User: The target is a TonB C-terminal domain-containing protein from an Acidobacteriota bacterium. Every structure and outcome discussed here is computed, not measured in a laboratory.
Target sequence: MDVLSDTMGVDFGGYLSRVLHDVRLNWYSLIPEVARPPIMKKGKVTIEFAITKNGGVSGMTLVGPSGDISLDRAAWGGITASNPFPPLPTQFPGQYIALRFHFYYNPDTNELQ
Starting nanobody, the first reference, numbered sequentially along the chain: QVQLVESGGGLVRPGGSLRLSCAASGSISSIGLMGWYRQAPGKQRELVARISRFGTTKYADSVKGRFTISRDNAKNAVYLQMNSLKPEDTAVYYCNALIFGFPRKNYWGQGTQVTVSS

Structure prediction before any mutation:
Amino acid sequence: MDVLSDTMGVDFGGYLSRVLHDVRLNWYSLIPEVARPPIMKKGKVTIEFAITKNGGVSGMTLVGPSGDISLDRAAWGGITASNPFPPLPTQFPGQYIALRFHFYYNPDTNELQ
Amino acid sequence: QVQLVESGGGLVRPGGSLRLSCAASGSISSIGLMGWYRQAPGKQRELVARISRFGTTKYADSVKGRFTISRDNAKNAVYLQMNSLKPEDTAVYYCNALIFGFPRKNYWGQGTQVTVSS
């Protein structure tokens, strides 16, 4: 996960851990059969989006398709099913935070490191 | 639909500069990512530079430090300032726009020729 906008000195660590947790849970429930045993199809999906101050999702863009629309759809659905996220930290003076998420289907161990 | 119109191409000597412009029209409210690709004769189209609506940029290694992409969100326009041009930069340059939403949808301009020669 990459942060694409200025955090303005606010610590987002706890907030982003919650966002990752929520997206992972929703994504896991959507993983298509081709990415499960026995096929175990590999793929990477990259999506950029913003979380607005009230936790809403905006500007979702599929910047890195996997080449398999079922893998792309599941990753996309992991984010949309998590909407709305918790509100941004109240001490953050900005109106949104922009993020880039990477979704890995069946990666080799070295792809994650 | 989105229409993209490039301008600013031309002939320039090595070491020279050009500024490419790309203006978007039509259904422009959904444009997320804009950028420039180029294709030289006999080569594959390659990314030159891209910029998100948040101002995040990516450059091909071959152009880093020489080219600068910028974006005017109010005008839905993207610009490529090309400095220290080399013969290897000779190509047709294409504007690209990637819209928000699923499934993925791109729009392309018709291209503008850039020629760098003595």
The first variant is p.Ser52Thr/p.Ile99Leu, with one mutation in CDR2 and one in CDR3. What do the old residues touch, and what happens?

Expert: In the reference, binder Ser52 only grazes Glu48, on a strand of the target, and binder Ile99 makes similarly light contact with target Thr61. The variant is about as likely to bind as the reference, by the model, so the reference stays as it is. Thr52 and Leu99 have the same faint contacts as before. Both swaps are conservative: Thr keeps the hydroxyl of Ser, and Leu is as greasy as Ile, which probably explains why so little changes.

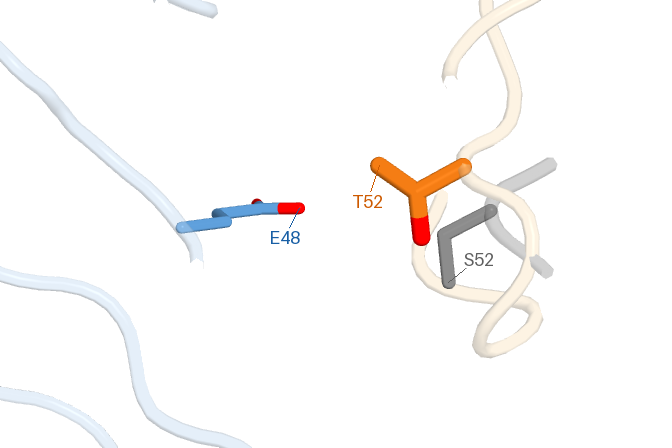
Close-up of p.Ser52Thr, with the old side chain in gray, the new one in orange and the target's Glu48 in blue. The close-ups each come from a single predicted structure, whose polar contacts are dashed; the discussion ignores those that don't recur across predictions.

User: Next is p.Thr56Ile/p.Arg104Leu, in CDR2 and CDR3. What is at stake there?

Expert: The Thr56 side chain hydrogen-bonds to the backbone of target Leu4, in a loop. The Arg104 side chain hydrogen-bonds to the backbone of target Leu62 and also lies against Leu62 and Pro65. The variant is far less likely to bind than the reference, by the model. It gets no reliable placement on the target, so its new contacts can't be read. A likely factor is that neither Ile nor Leu has a side chain able to hydrogen-bond, though the pair doesn't show which loss matters more.

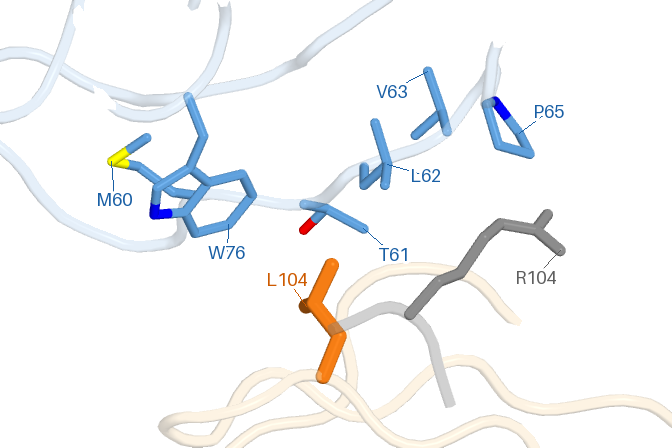
Close-up of p.Arg104Leu laid onto the earlier design's pose, with the target's Met60, Thr61, Leu62, Val63, Pro65 and Trp76.

User: What about p.Ser52Ala/p.Arg104Pro?

Expert: Ser52 still has only its light touch on Glu48, while Arg104 has the hydrogen bond and the contacts with Leu62 and Pro65 just described. This variant underperforms the reference in silico, and its modelled placement is too uncertain to give new contacts. Pro, like Leu, can't replace the hydrogen bond from the Arg side chain, which may be part of the reason. The Ser52 change came along with it, so the blame can't be assigned.

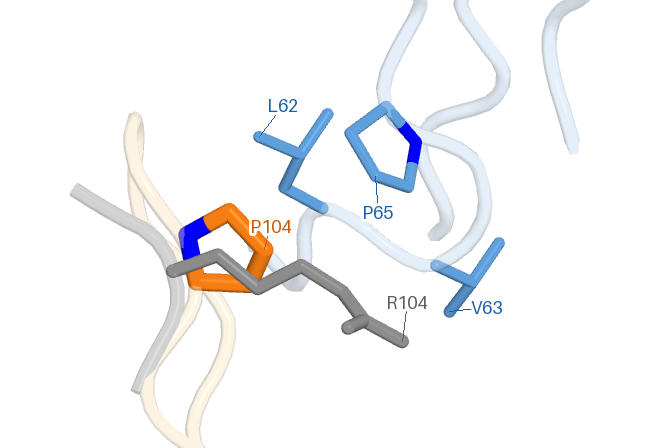
Close-up of p.Arg104Pro laid onto the earlier design's pose, with the target's Leu62, Val63 and Pro65.

User: And p.Phe102Arg/p.Arg104Leu, both in CDR3?

Expert: Phe102 rests against Leu62 and against Ile69, Asp72, Arg73 and Trp76 on a target helix. Arg104 holds the Leu62 backbone as before. The variant is predicted to bind far more weakly than the reference, and no trustworthy contacts emerge for either new residue. Arg102 would bring a positive charge to a largely greasy patch that already contains Arg73, a plausible source of trouble. The Arg104 mutation may contribute as well.

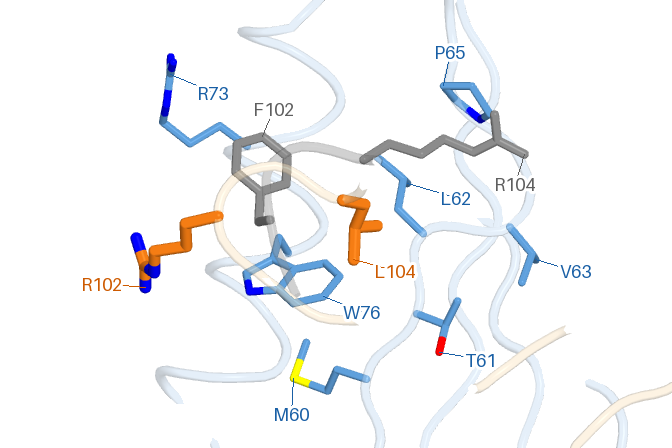
Close-up of p.Phe102Arg/p.Arg104Leu laid onto the earlier design's pose, with the target's Met60, Thr61, Leu62, Val63, Pro65, Arg73 and Trp76.

User: Now p.Leu33Ile/p.Phe100Gly, in CDR1 and CDR3. What do those two do in the reference?

Expert: Leu33 sits against target Val63, and Phe100 against target Gly59. The variant outperforms the reference in silico, so it becomes the new reference, carrying Ile33 and Gly100. Ile33 now reaches Thr61 as well as Val63, and the backbone of Gly100 hydrogen-bonds with the backbone of Leu62. Elsewhere, Ser52 gains a hydrogen bond to Glu48, and Phe54 reaches Glu48 and Phe49. In exchange, Phe54 leaves Tyr96, Leu98 leaves Thr61, and Gly101 gives up a backbone hydrogen bond with Met60. Removing the bulky Phe100 side chain may let the loop sit closer, but the two mutations aren't separated.

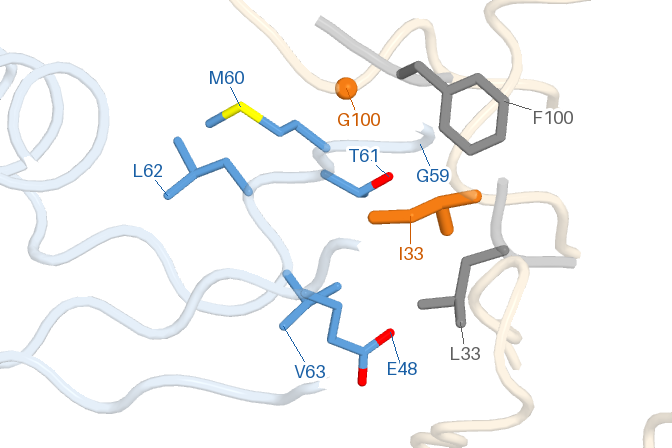
Close-up of p.Leu33Ile/p.Phe100Gly, with the target's Glu48, Gly59, Met60, Thr61, Leu62 and Val63.

User: On that reference, consider p.Ser52Thr/p.Thr56Asp, both in CDR2.

Expert: Ser52 hydrogen-bonds to Glu48. Thr56 hydrogen-bonds to both Glu48 and Arg100, on neighboring parts of the target's surface, and also lies against Arg100. The variant is less likely to bind than the reference, by the model. Thr52 keeps the bond to Glu48 and adds contact with it. Asp56 forms a salt bridge with Arg100 but places its negative charge near that of Glu48. That repulsion may cost more than the salt bridge returns. The reference is unchanged.

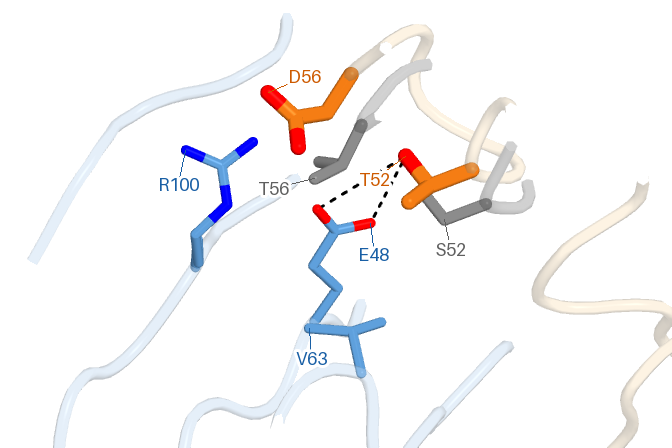
Close-up of p.Ser52Thr/p.Thr56Asp, with the target's Glu48, Val63 and Arg100.

User: What about p.Ile33Val/p.Phe54Ala?

Expert: Ile33 touches Thr61 and Val63. Phe54, in CDR2, covers a wider area: Leu4, Glu48, Phe49, Ala50 and Ala98 of the target. The variant is predicted to bind far more weakly than the reference, with no dependable contacts for Val33 or Ala54. Ala offers much less surface than Phe, so much of that coverage would probably be lost. Val is a milder change, but its own effect isn't isolated.

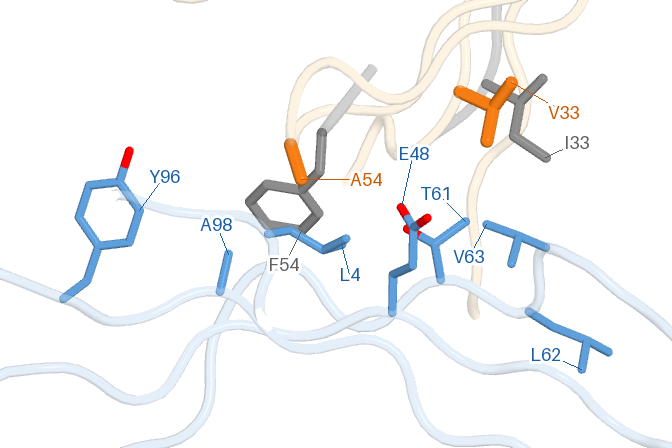
Close-up of p.Ile33Val/p.Phe54Ala, with the target's Leu4, Glu48, Thr61, Leu62, Val63, Tyr96 and Ala98.

User: The same two positions again, as p.Ile33Pro/p.Phe54Asp?

Expert: The starting contacts are the same: Ile33 on Thr61 and Val63, Phe54 across its five target residues. In silico, this variant also underperforms the reference by a wide margin, and the model finds no placement it can stand behind. Asp54 would swap a large aromatic ring for a small negative charge close to Glu48, which suits that spot poorly. Pro33 could be harmful too.

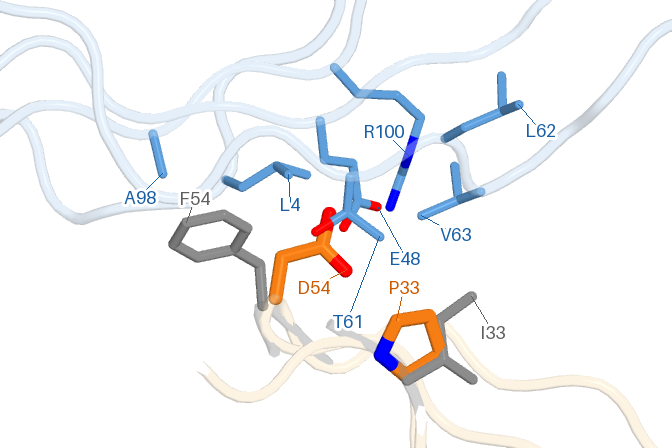
Close-up of p.Ile33Pro/p.Phe54Asp laid onto the earlier design's pose, with the target's Leu4, Glu48, Thr61, Leu62, Val63, Ala98 and Arg100.

User: Then p.Leu98Asp/p.Phe102Ile, both in CDR3?

Expert: In this reference Leu98 has no lasting contact with the target, while Phe102 lies against Ile69, Asp72, Arg73 and Trp76. The variant is far more likely to bind than the reference, by the model, and replaces it. Asp98 still touches nothing on the target. Ile102 keeps all four helix contacts and adds Leu62. Around them, Arg53 gains a hydrogen bond to Thr61, Phe54 reaches Gly59, and Thr56 reaches Leu4; Thr56 loses its hydrogen bond to Arg100, and Arg104 its contact with Leu62. Ile may fit this greasy patch better than the larger Phe, but the contacts don't fully explain so large a gain, and Asp98 may share in it.

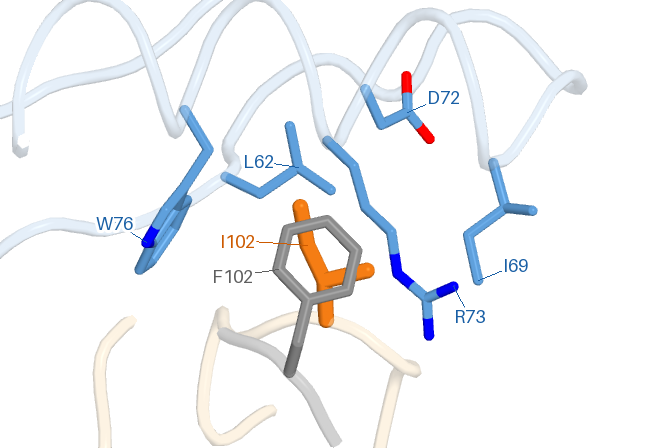
Close-up of p.Phe102Ile, with the target's Leu62, Ile69, Asp72, Arg73 and Trp76.

User: With Asp98 and Ile102 now in the reference, what does p.Ser52Asn/p.Pro103Tyr do?

Expert: Ser52 hydrogen-bonds to Glu48, and Pro103, in CDR3, just brushes Ile69. The variant is predicted to bind far more weakly than the reference. Neither Asn52 nor Tyr103 has a contact that can be trusted. Both new side chains are larger than the old ones, so crowding is a reasonable guess, but the result doesn't say at which position.

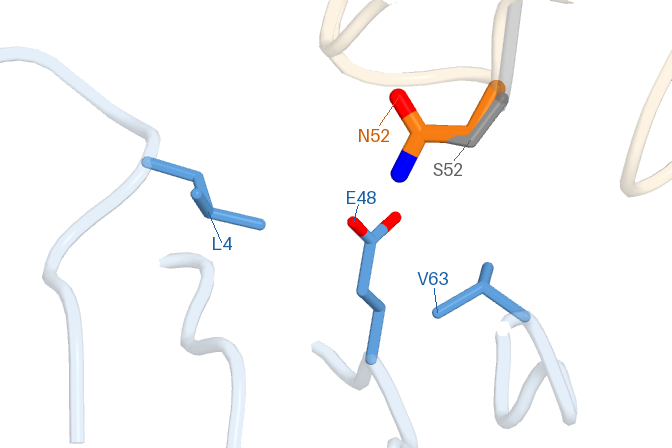
Close-up of p.Ser52Asn laid onto the earlier design's pose, with the target's Leu4, Glu48 and Val63.

User: And p.Gly32Ala/p.Arg53Phe, in CDR1 and CDR2?

Expert: Gly32 has a marginal contact with Thr61. Arg53 does more, lying against Gly59 and hydrogen-bonding to Thr61. By the model, the variant is far less likely to bind than the reference, and its contacts remain unresolved. The side chain of Phe can't form the hydrogen bond that Arg53 makes, which may account for some of the drop. Whether Ala32 adds to it is unknown.

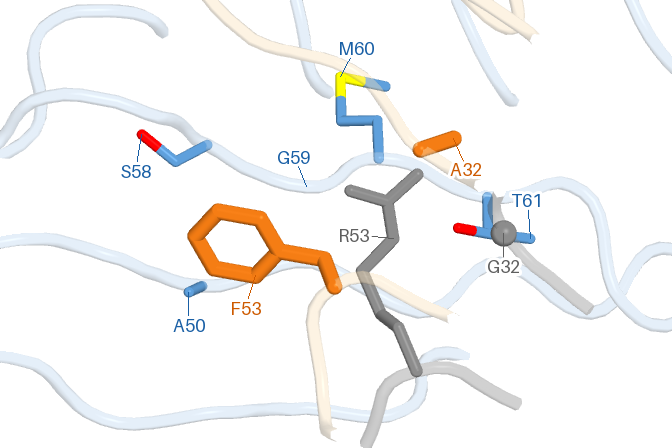
Close-up of p.Gly32Ala/p.Arg53Phe, with the target's Ala50, Ser58, Gly59, Met60 and Thr61.

User: Position 52 comes up again in p.Ser52Asp/p.Pro103Ser. How does that compare?

Expert: As before, Ser52 bonds to Glu48 and Pro103 meets Ile69 only lightly. The variant falls far short of the reference in silico, without a credible placement for either new residue. Asp52 would set a negative charge facing Glu48, so repulsion is a likely contributor. Pro103 has so little contact to lose that the contacts say nothing clear about Ser103.

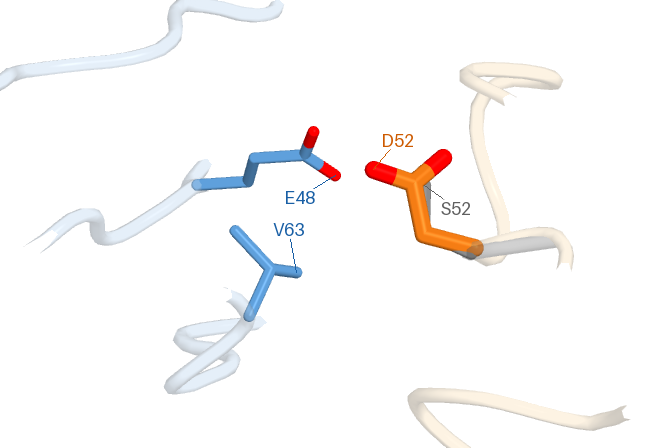
Close-up of p.Ser52Asp laid onto the earlier design's pose, with the target's Glu48 and Val63.

User: What of p.Thr56Val/p.Ile102Glu?

Expert: Thr56 touches Leu4 and Glu48 and hydrogen-bonds to Glu48. Ile102 lies against Leu62, Ile69, Asp72, Arg73 and Trp76. The variant is predicted to bind far more weakly than the reference, and no firm contacts can be assigned. Glu102 would put a charge among greasy residues and near the like-charged Asp72; Arg73 is also close, but evidently doesn't rescue the pair. Val56, which can't hydrogen-bond through its side chain, may add to the loss.

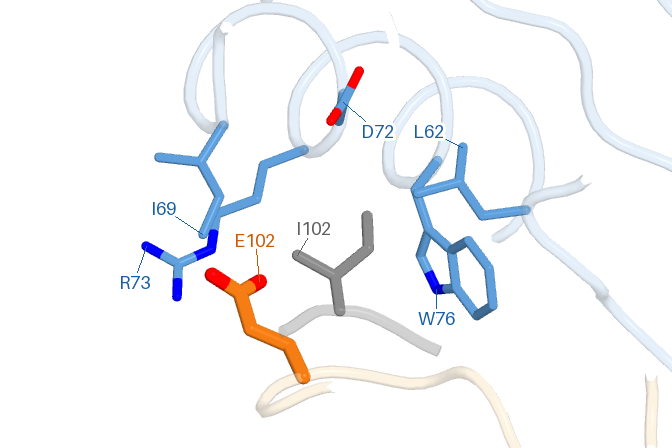
Close-up of p.Ile102Glu laid onto the earlier design's pose, with the target's Leu62, Ile69, Asp72, Arg73 and Trp76.

User: Next, p.Arg53Ser/p.Gly100Tyr?

Expert: Arg53 has its contact with Gly59 and its hydrogen bond to Thr61, while Gly100 pairs backbone to backbone with Leu62. The variant is far less likely to bind than the reference, by the model, which offers no reliable new contacts. Ser is much shorter than Arg and Tyr much bulkier than Gly, so lost reach and crowding are both possible causes.

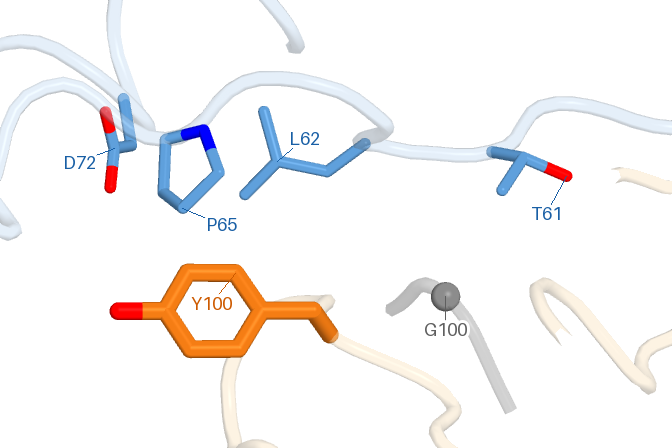
Close-up of p.Gly100Tyr, with the target's Thr61, Leu62, Pro65 and Asp72.

User: And p.Arg50Trp/p.Gly100Tyr, with a different CDR2 partner?

Expert: The Arg50 side chain hydrogen-bonds to the backbone of Val63, and Gly100 has its backbone bond with Leu62. The variant underperforms the reference by a large margin in silico. Trp50 keeps only a slight contact with Val63. Tyr100 lies against Thr61 and Leu62 but no longer has the backbone bond. Thr56 gains a hydrogen bond to Arg100 and loses Leu4, Arg53 loses its bond to Thr61, and Phe54 leaves Gly59. The large Tyr side chain may push the loop out of its earlier position, though Trp50 could be equally responsible.

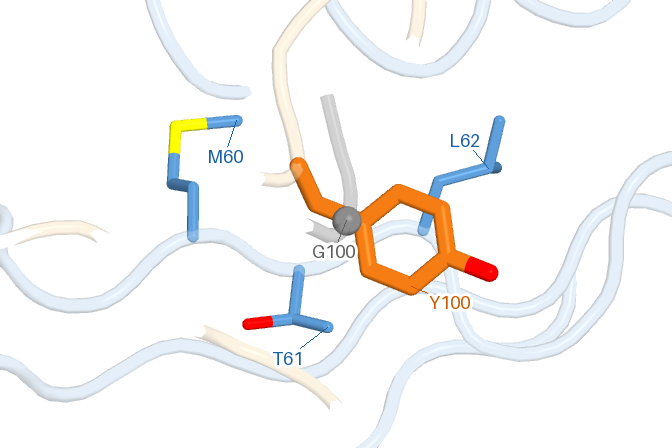
Close-up of p.Gly100Tyr, with the target's Met60, Thr61 and Leu62.

User: What about p.Arg50Tyr/p.Ile102Pro?

Expert: Arg50 again bonds to the Val63 backbone, and Ile102 covers Leu62 and the four helix residues. The variant is predicted to bind more weakly than the reference, which therefore stands. Tyr50 has just a slight contact with Val63, and Pro102 keeps every Ile102 contact except Ile69. Thr56 gains a hydrogen bond to Arg100 and Arg104 reaches Pro65, but Arg53 loses its bond to Thr61, and Thr56 its contacts with Leu4 and Glu48. Losing the Arg50 hydrogen bond is one likely cost; the smaller Pro102 may be another.

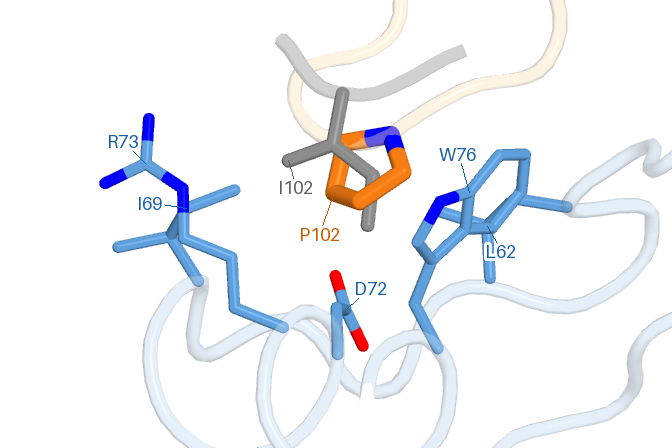
Close-up of p.Ile102Pro, with the target's Leu62, Ile69, Asp72, Arg73 and Trp76.

User: Which design leads overall, and what does this target want from a binder?

Expert: The overall best is the starting nanobody with p.Leu33Ile/p.Leu98Asp/p.Phe100Gly/p.Phe102Ile, far more likely to bind than the start, by the model.
Final sequence: QVQLVESGGGLVRPGGSLRLSCAASGSISSIGIMGWYRQAPGKQRELVARISRFGTTKYADSVKGRFTISRDNAKNAVYLQMNSLKPEDTAVYYCNADIGGIPRKNYWGQGTQVTVSS

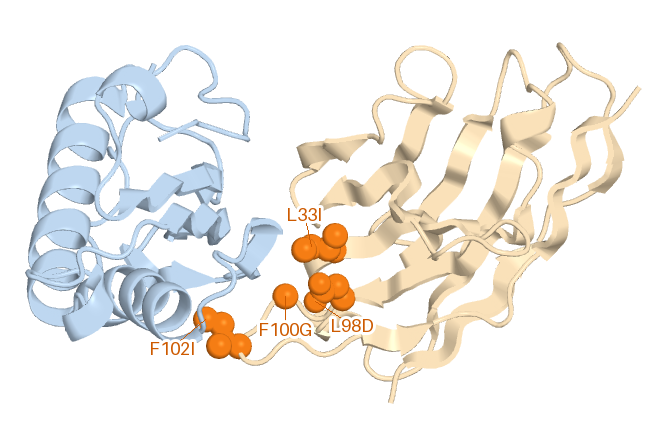
The whole final complex, with the target in pale blue, the binder in pale orange and the side chains that differ from the start as orange spheres.

For this target, the predictions favor a compact, greasy residue at 102, such as Ile, against Leu62 and the helix residues Ile69, Asp72, Arg73 and Trp76. Variants with Arg or Glu there fare far worse, and the one with Pro fares worse. They favor a large aromatic at 54, where Phe spans Leu4, Glu48 to Ala50, Gly59 and Ala98; both variants with a small replacement, Ala or Asp, do badly.

At 100 they favor Gly, whose backbone bonds with Leu62, and both Tyr variants drop sharply. At 50 and 53 they favor Arg, for its hydrogen bonds to the Val63 backbone and to Thr61. Near Glu48 they favor small hydroxyl side chains, Ser at 52 and Thr at 56, and advise against adding negative charge. Ile suits 33, beside Thr61 and Val63, though its alternatives were tried only together with changes at 54.

Keeping Arg104 also looks prudent, since every variant that replaces it does worse, although its contacts fade in the final model. Nearly all these lessons come from paired mutations, so the share of each residue remains uncertain, and least is known about 32, 98 and 103.